Biochemist: The target is a LexA family protein from Bradyrhizobium, possibly just one domain of it, and the binder is a nanobody, numbered sequentially along its chain.

Target: MSQKSGARFTEKQGHYLAFIYTYSHMFGRPPAEADMRRHFGVSPPSVHQMIVTLERNGLIRRRADTPRSIEILVRPENLPILSWLGIKPSKSL

Starting nanobody: DVQLVESGGGLVQPGGSLRLSCAASESIENVPFLAWYRQGPGEQRELVAVIAINGTTEYADSVKGRFTISRDNAKNMVYLLMSNLRPEDTAVYYCNRGFVEPWGQGTQVTVSS

Predicted complex (target, then binder):
Amino acid sequence: MSQKSGARFTEKQGHYLAFIYTYSHMFGRPPAEADMRRHFGVSPPSVHQMIVTLERNGLIRRRADTPRSIEILVRPENLPILSWLGIKPSKSL
Amino acid sequence: DVQLVESGGGLVQPGGSLRLSCAASESIENVPFLAWYRQGPGEQRELVAVIAINGTTEYADSVKGRFTISRDNAKNMVYLLMSNLRPEDTAVYYCNRGFVEPWGQGTQVTVSS
């Protein structure tokens, strides 16, 4: 039953979501765009474009004028590389 | 960009120990977290251990108490000390800055009598 397109996001998008979850778990707050820029080694426009895409696709929610406001809207069990971390979904969204 | 090169794999008997090394091409001093992953034959890549810049660590349940991740910022090195190895630990082990492509070649660990 596994299909390549059944993941609801691309592999690269999944890597960003996994990073956001892991960072939030380890540090108790979401990453800023600057943290993602440094982490992935990509340009500021590239990080921003990815964040806009994730938001447009309903994978995250954020406040555009507020750093560190990203909330993951994907359940942790749908991030298979992270399922063993015991990351709990945010109850407050 | 930052290249990470894994080494230290090999053939080891059950119950044995092995230390994996990951050399970074640039400073890891400001990298938020670094991780070891593994992929067994026909399996998906799974996260094994994570170490954050503040020293916090997390481990997969299957390796907890047997594996220790550490980082040496001065040497730009990340290590995975594996103890009490089991046949199910057999895999290619990868070091990564948390889901950043491309992945390295990895280092093969084979636990077999």

Where is the site?

Structural biologist: Mostly on target helices, including H15, A18, F19, T22, Y23, M26, F27, H39, F40, I81, W84 and L85. All structures and outcomes here are computed, not measured. Each step mutates the best design so far, the reference, beginning with a nanobody that has no reliable pose.

Biochemist: Do the nanobody mutations E58D and Y59W in CDR2, with F99I in CDR3, help or hurt?

Structural biologist: They hurt predicted binding. Neither design docks convincingly, so no contacts explain the drop.

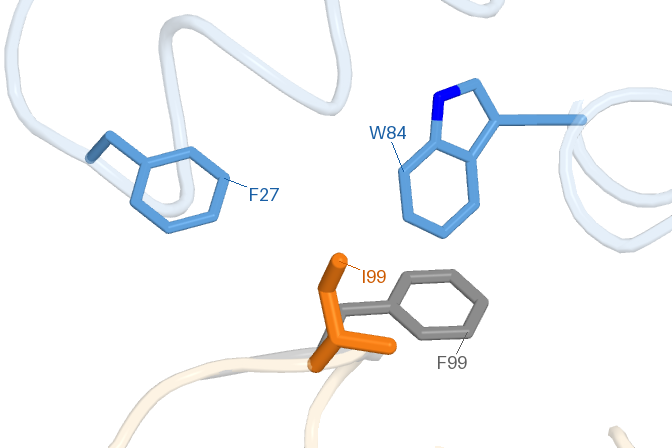
F99I near target F27 and W84, with the old side chain gray, the new one orange and target residues blue. Throughout, dashed lines are the polar contacts of just the one model drawn; the text counts only contacts that most of the models share.

Biochemist: Is F33E in CDR1, with E58P and F99K, bad news for binding?

Structural biologist: Yes, the prediction is worse. Two aromatic rings give way to charges, but the pose remains uncertain and the cause unknown.

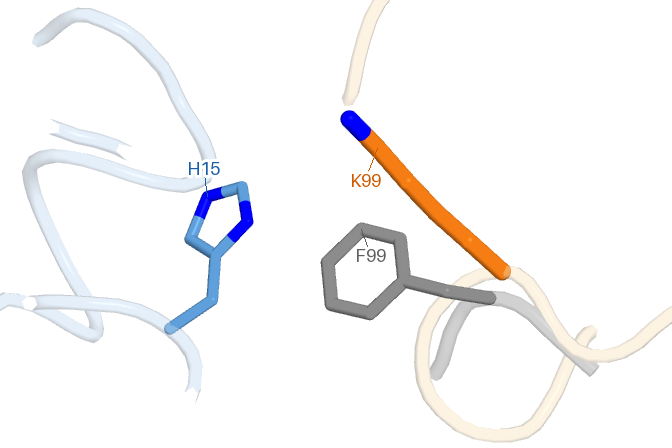
F99K near target H15.

Biochemist: Can you tell me whether E58K, G98F and F99S improve or worsen binding?

Structural biologist: They greatly improve it in the model, and this becomes the reference. A defined pose appears. In CDR3, F98 nestles against target A18, F19, T22 and I81, while its backbone hydrogen-bonds to target H39. S99 bonds to the backbone of target H15, and K58 lies against target M26 and W84. A ring replacing glycine plausibly fills a hydrophobic hollow, though this step cannot apportion credit.

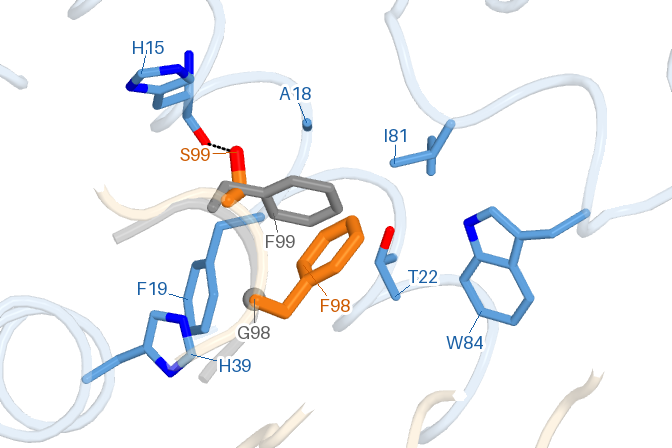
G98F and F99S with target H15, A18, F19, T22, H39 and I81.

Biochemist: Tell me whether the F98M variant gains or loses affinity.

Structural biologist: It loses a great deal of predicted affinity, and the pose becomes unreliable. Methionine is hydrophobic too, so the patch around target F19 and T22 seems to need the flat, rigid ring.

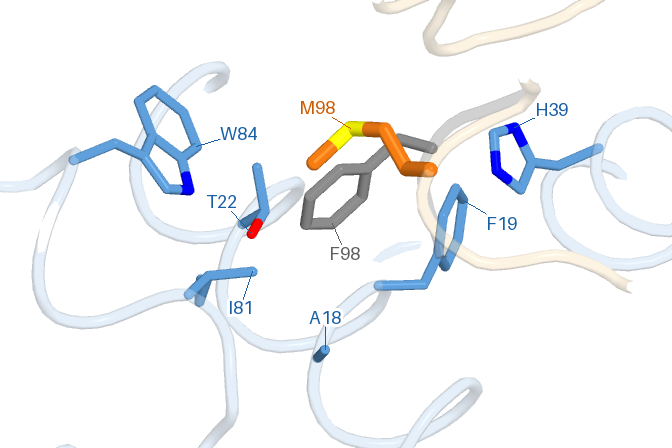
F98M with target A18, F19, T22, H39 and I81.

Biochemist: Is R97H, in CDR3, harmful or helpful?

Structural biologist: Very harmful, according to the prediction. R97 rests on target H39 and hydrogen-bonds to its backbone; with histidine, no dependable pose remains. The shorter side chain probably cannot reach that backbone.

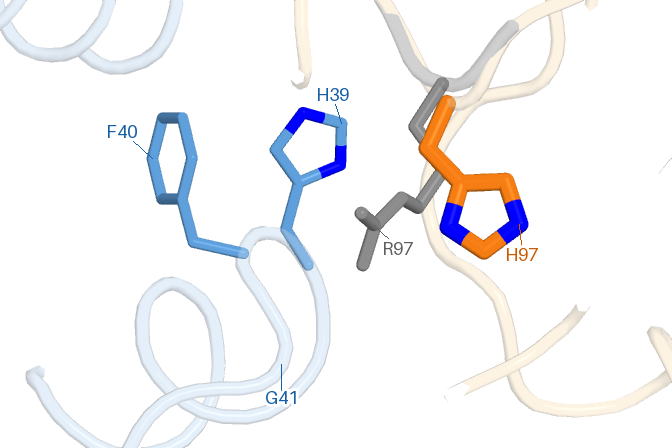
R97H with target H39, F40 and G41.

Biochemist: If the reference acquires T56R in CDR2 and S99M, which way does binding move?

Structural biologist: Upward, the model says, and both are carried forward. R56 keeps threonine's contact with target M26 and adds a hydrogen bond to its backbone. M99 still touches target H15, now bonding through its own backbone, and extends to A18, P80 and I81. Either mutation could account for the gain.

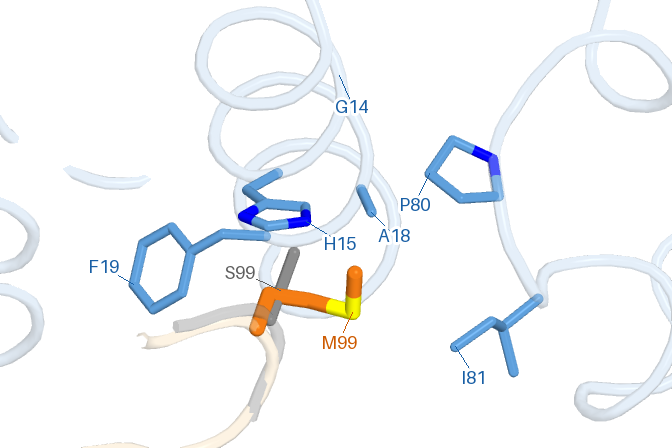
S99M with target H15, A18, P80 and I81.

Biochemist: Does F98R help or hurt?

Structural biologist: It hurts predicted binding badly. The ring's fit against target F19 and T22 gives way to an uncertain pose. A flexible, charged side chain presumably suits this largely nonpolar patch poorly.

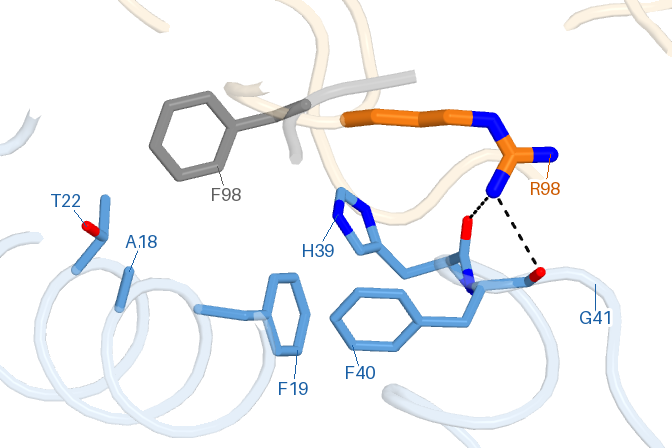
F98R with target F19, T22 and H39.

Biochemist: Is N30Q in CDR1, with R97L, bad news?

Structural biologist: Yes, very bad in the prediction, with no credible pose. In the reference, N30 touches target R38 and R97 bonds to the backbone of target H39. Leucine's side chain cannot make that bond, making it the likelier culprit, though N30Q may contribute.

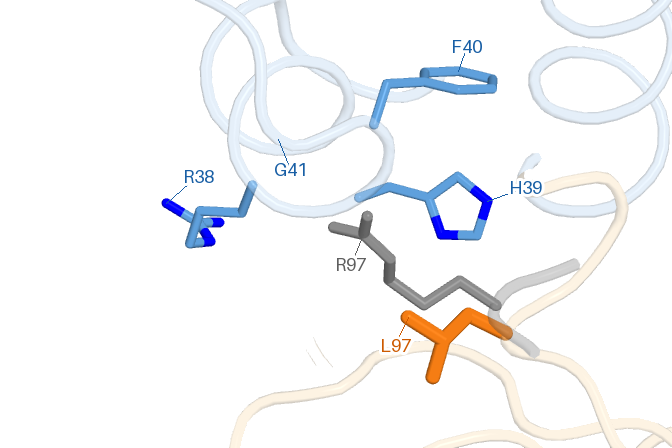
R97L with target R38, H39 and F40.

Biochemist: Does M99F improve or worsen binding?

Structural biologist: It sharply worsens computed binding. Phenylalanine touches the same target residues, H15, A18, P80 and I81, but the backbone bond to H15 disappears, as does nanobody K58's contact with target L85. Perhaps the stiff ring nudges the loop out of place.

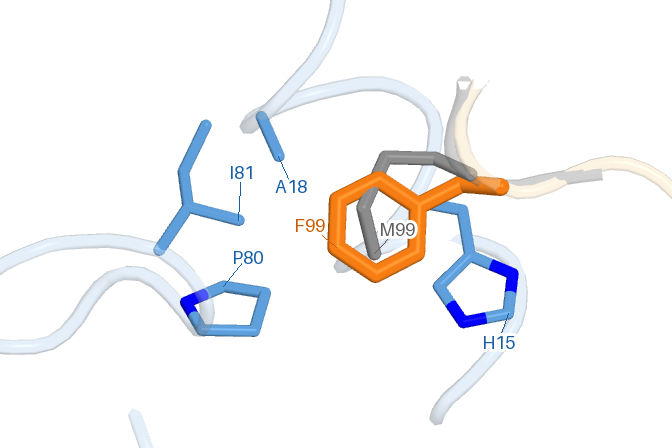
M99F with target H15, A18, P80 and I81.

Biochemist: Does the E101S variant, in CDR3, gain or lose affinity?

Structural biologist: Neither; predicted affinity is about the same, so the reference stays. E101 touches target H15 but sits near the similarly negative target E11. Serine makes no consistent contact, so relieving the repulsion may offset losing the packing.

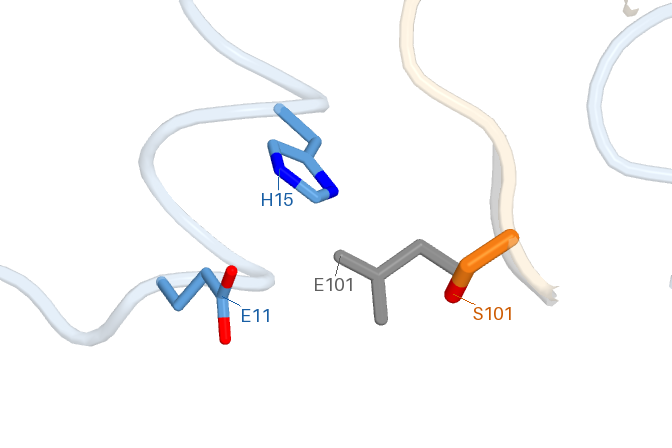
E101S with target E11 and H15.

Biochemist: Is F33M, with V50Y in CDR2 and R97T, harmful or helpful?

Structural biologist: Harmful, in the model, and the pose shifts. Position 33 keeps target F19, T22 and Y23 but loses M26, F27 and H39. Position 50 trades target W84 for T22 and M26, while T97 touches target H39 without arginine's hydrogen bond. Nanobody L47 and K58 also leave target W84 and L85. No single mutation can be blamed.

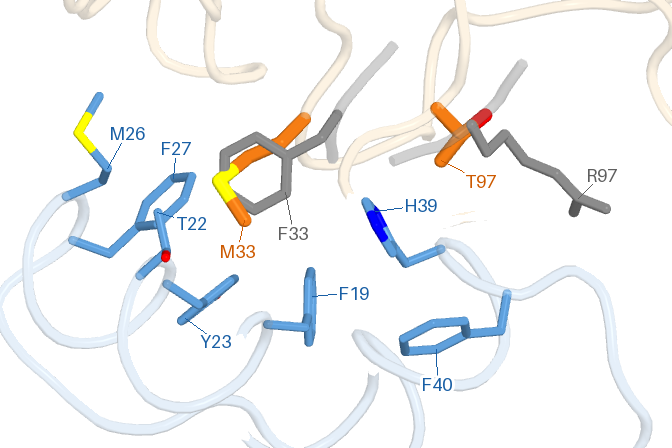
F33M and R97T with target F19, T22, Y23, M26, F27 and H39.

Biochemist: If the reference acquires F98W, where does binding go?

Structural biologist: Far downward, by prediction. Tryptophan keeps target T22 and the backbone bond to H39, but leaves F19 and reaches I81 and L85. A few contacts appear elsewhere, while nanobody F33 loses target F27 and R56 loses its hydrogen bond. The double ring seems too large to seat without disturbing the other loops.

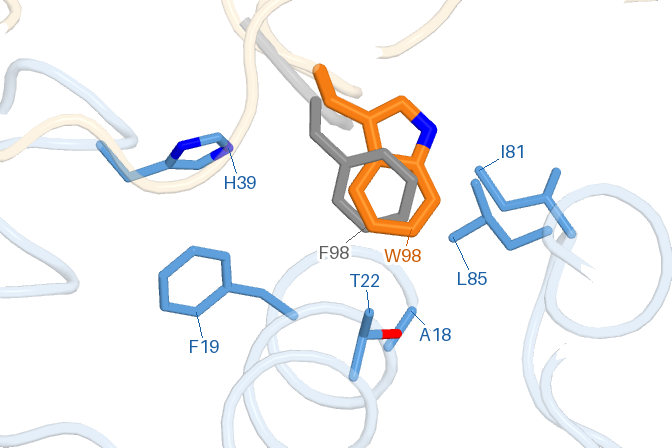
F98W with target F19, T22, H39, I81 and L85.

Biochemist: Do N30Y, I53V in CDR2 and V100L in CDR3 help or hurt?

Structural biologist: They hurt modelled binding severely. Yet each keeps its target partner: R38, F27 and F40, respectively. Nanobody P32 gains target R38 and E101 loses target H15, which hardly explains so large a drop.

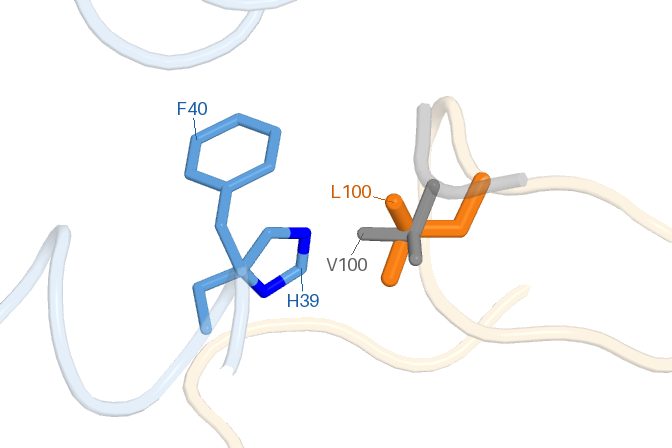
V100L with target H39 and F40.

Biochemist: Is F33L bad news?

Structural biologist: No, the prediction improves, giving a new reference. Leucine keeps target F19, T22 and Y23 and gives up M26, F27 and H39, while nanobody V50 picks up M26. The contacts alone don't explain the gain; a smaller hydrophobic side chain may let its neighbours settle better.

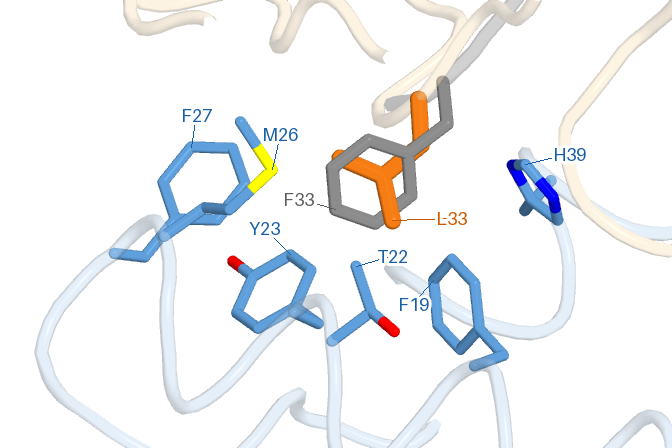
F33L with target F19, T22, Y23, M26, F27 and H39.

Biochemist: Do F98Y, M99Q and E101T improve or worsen binding?

Structural biologist: Neither; they look neutral in the model and are not kept. Y98 retains target F19, T22 and the backbone bond to H39, and adds a hydrogen bond to T22, but loses A18, I81 and W84. Q99 meets target H15 and A18 as methionine does. T101 drops the charge near target E11 and only grazes H15. A single aromatic ring seems acceptable at 98, though effects could cancel.

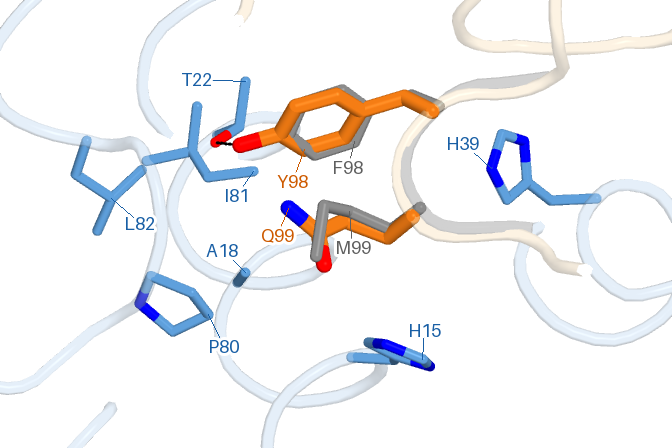
F98Y and M99Q with target H15, A18, T22, H39 and I81.

Biochemist: Does a CDR1 variant with V31S, P32Y and L33R gain or lose affinity?

Structural biologist: It loses heavily in predicted affinity and has no trustworthy pose. V31 only brushes target H39, but P32 and L33 both cover target F19 and Y23. Crowding that aromatic surface or burying a charge there could be responsible.

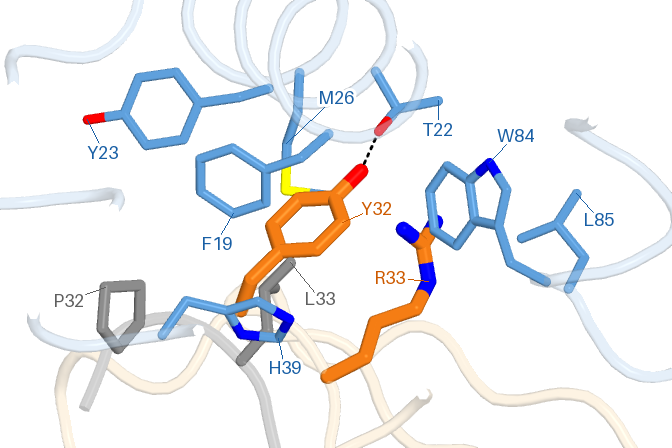
P32Y and L33R with target F19, T22, Y23 and H39.

Biochemist: Are A52K and I53F, in CDR2, harmful or helpful?

Structural biologist: Very harmful, the model suggests. K52 keeps target M26 and F27 and adds a bond to the M26 backbone, while F53 stays on F27. Nanobody L33 gains target F27, but N54 loses it and R56 loses its packing against M26. The larger side chains may push the rest of CDR2 away.

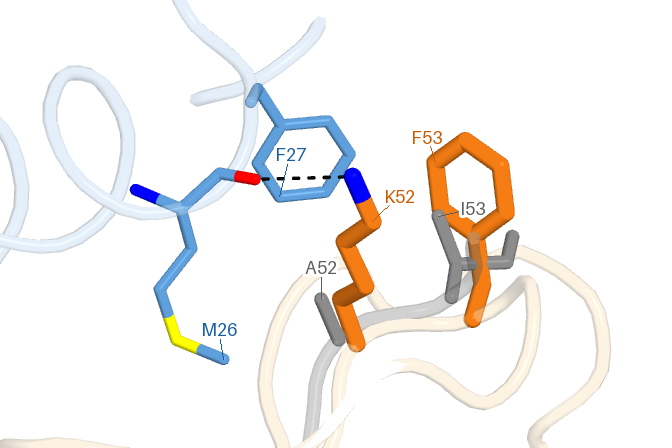
A52K and I53F with target M26 and F27.

Biochemist: With N30G and M99S, which way does binding move?

Structural biologist: Essentially nowhere, by prediction, so the reference stands. Position 30 only skims target R38 either way. S99 gives up target A18 but bonds to the H15 backbone. Nanobody L33 and K58 gain target M26, while L47 and K58 lose W84 and L85. Methionine therefore looks dispensable, hinting that T56R mattered in the earlier pair.

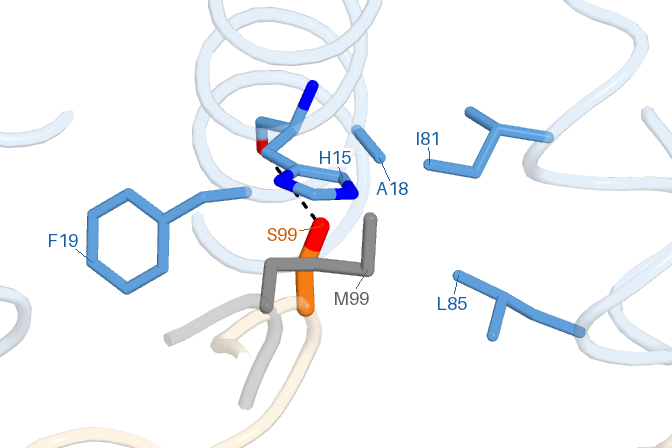
M99S with target H15, A18 and I81.

Biochemist: Which design is best overall?

Structural biologist: The one carrying F33L, T56R, E58K, G98F and F99M. It is predicted to bind far better than the start, with a confidently modelled interface.

Its sequence: DVQLVESGGGLVQPGGSLRLSCAASESIENVPLLAWYRQGPGEQRELVAVIAINGRTKYADSVKGRFTISRDNAKNMVYLLMSNLRPEDTAVYYCNRFMVEPWGQGTQVTVSS

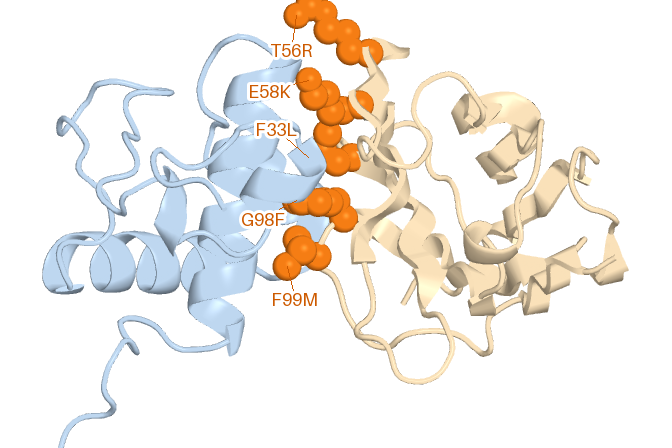
The final complex, with the target pale blue, the nanobody pale orange and side chains that differ from the start as orange spheres.

Biochemist: What does this target want from a binder?

Structural biologist: The predictions favor a single aromatic ring at nanobody position 98, with phenylalanine best supported, against target A18, F19, T22, I81 and W84. They favor arginine at 97, bonding to the target H39 backbone, and leucine over phenylalanine at 33, beside P32 on target F19 and Y23.

In CDR2, the favored design sets A52, I53 and N54 against target F27, with R56 bonding to the M26 backbone. V50 and framework L47 cover target W84, and K58 meets L85, though these roles are not tested singly. Nanobody position 99, by target H15, appears to accept methionine, serine or glutamine, and 101 is forgiving.

The predictions argue against replacing R97, against methionine, arginine or tryptophan at 98, and against phenylalanine at 99. Less certainly, since those mutations come in groups, they disfavor a charge at 33 and extra bulk at 32, 52 and 53.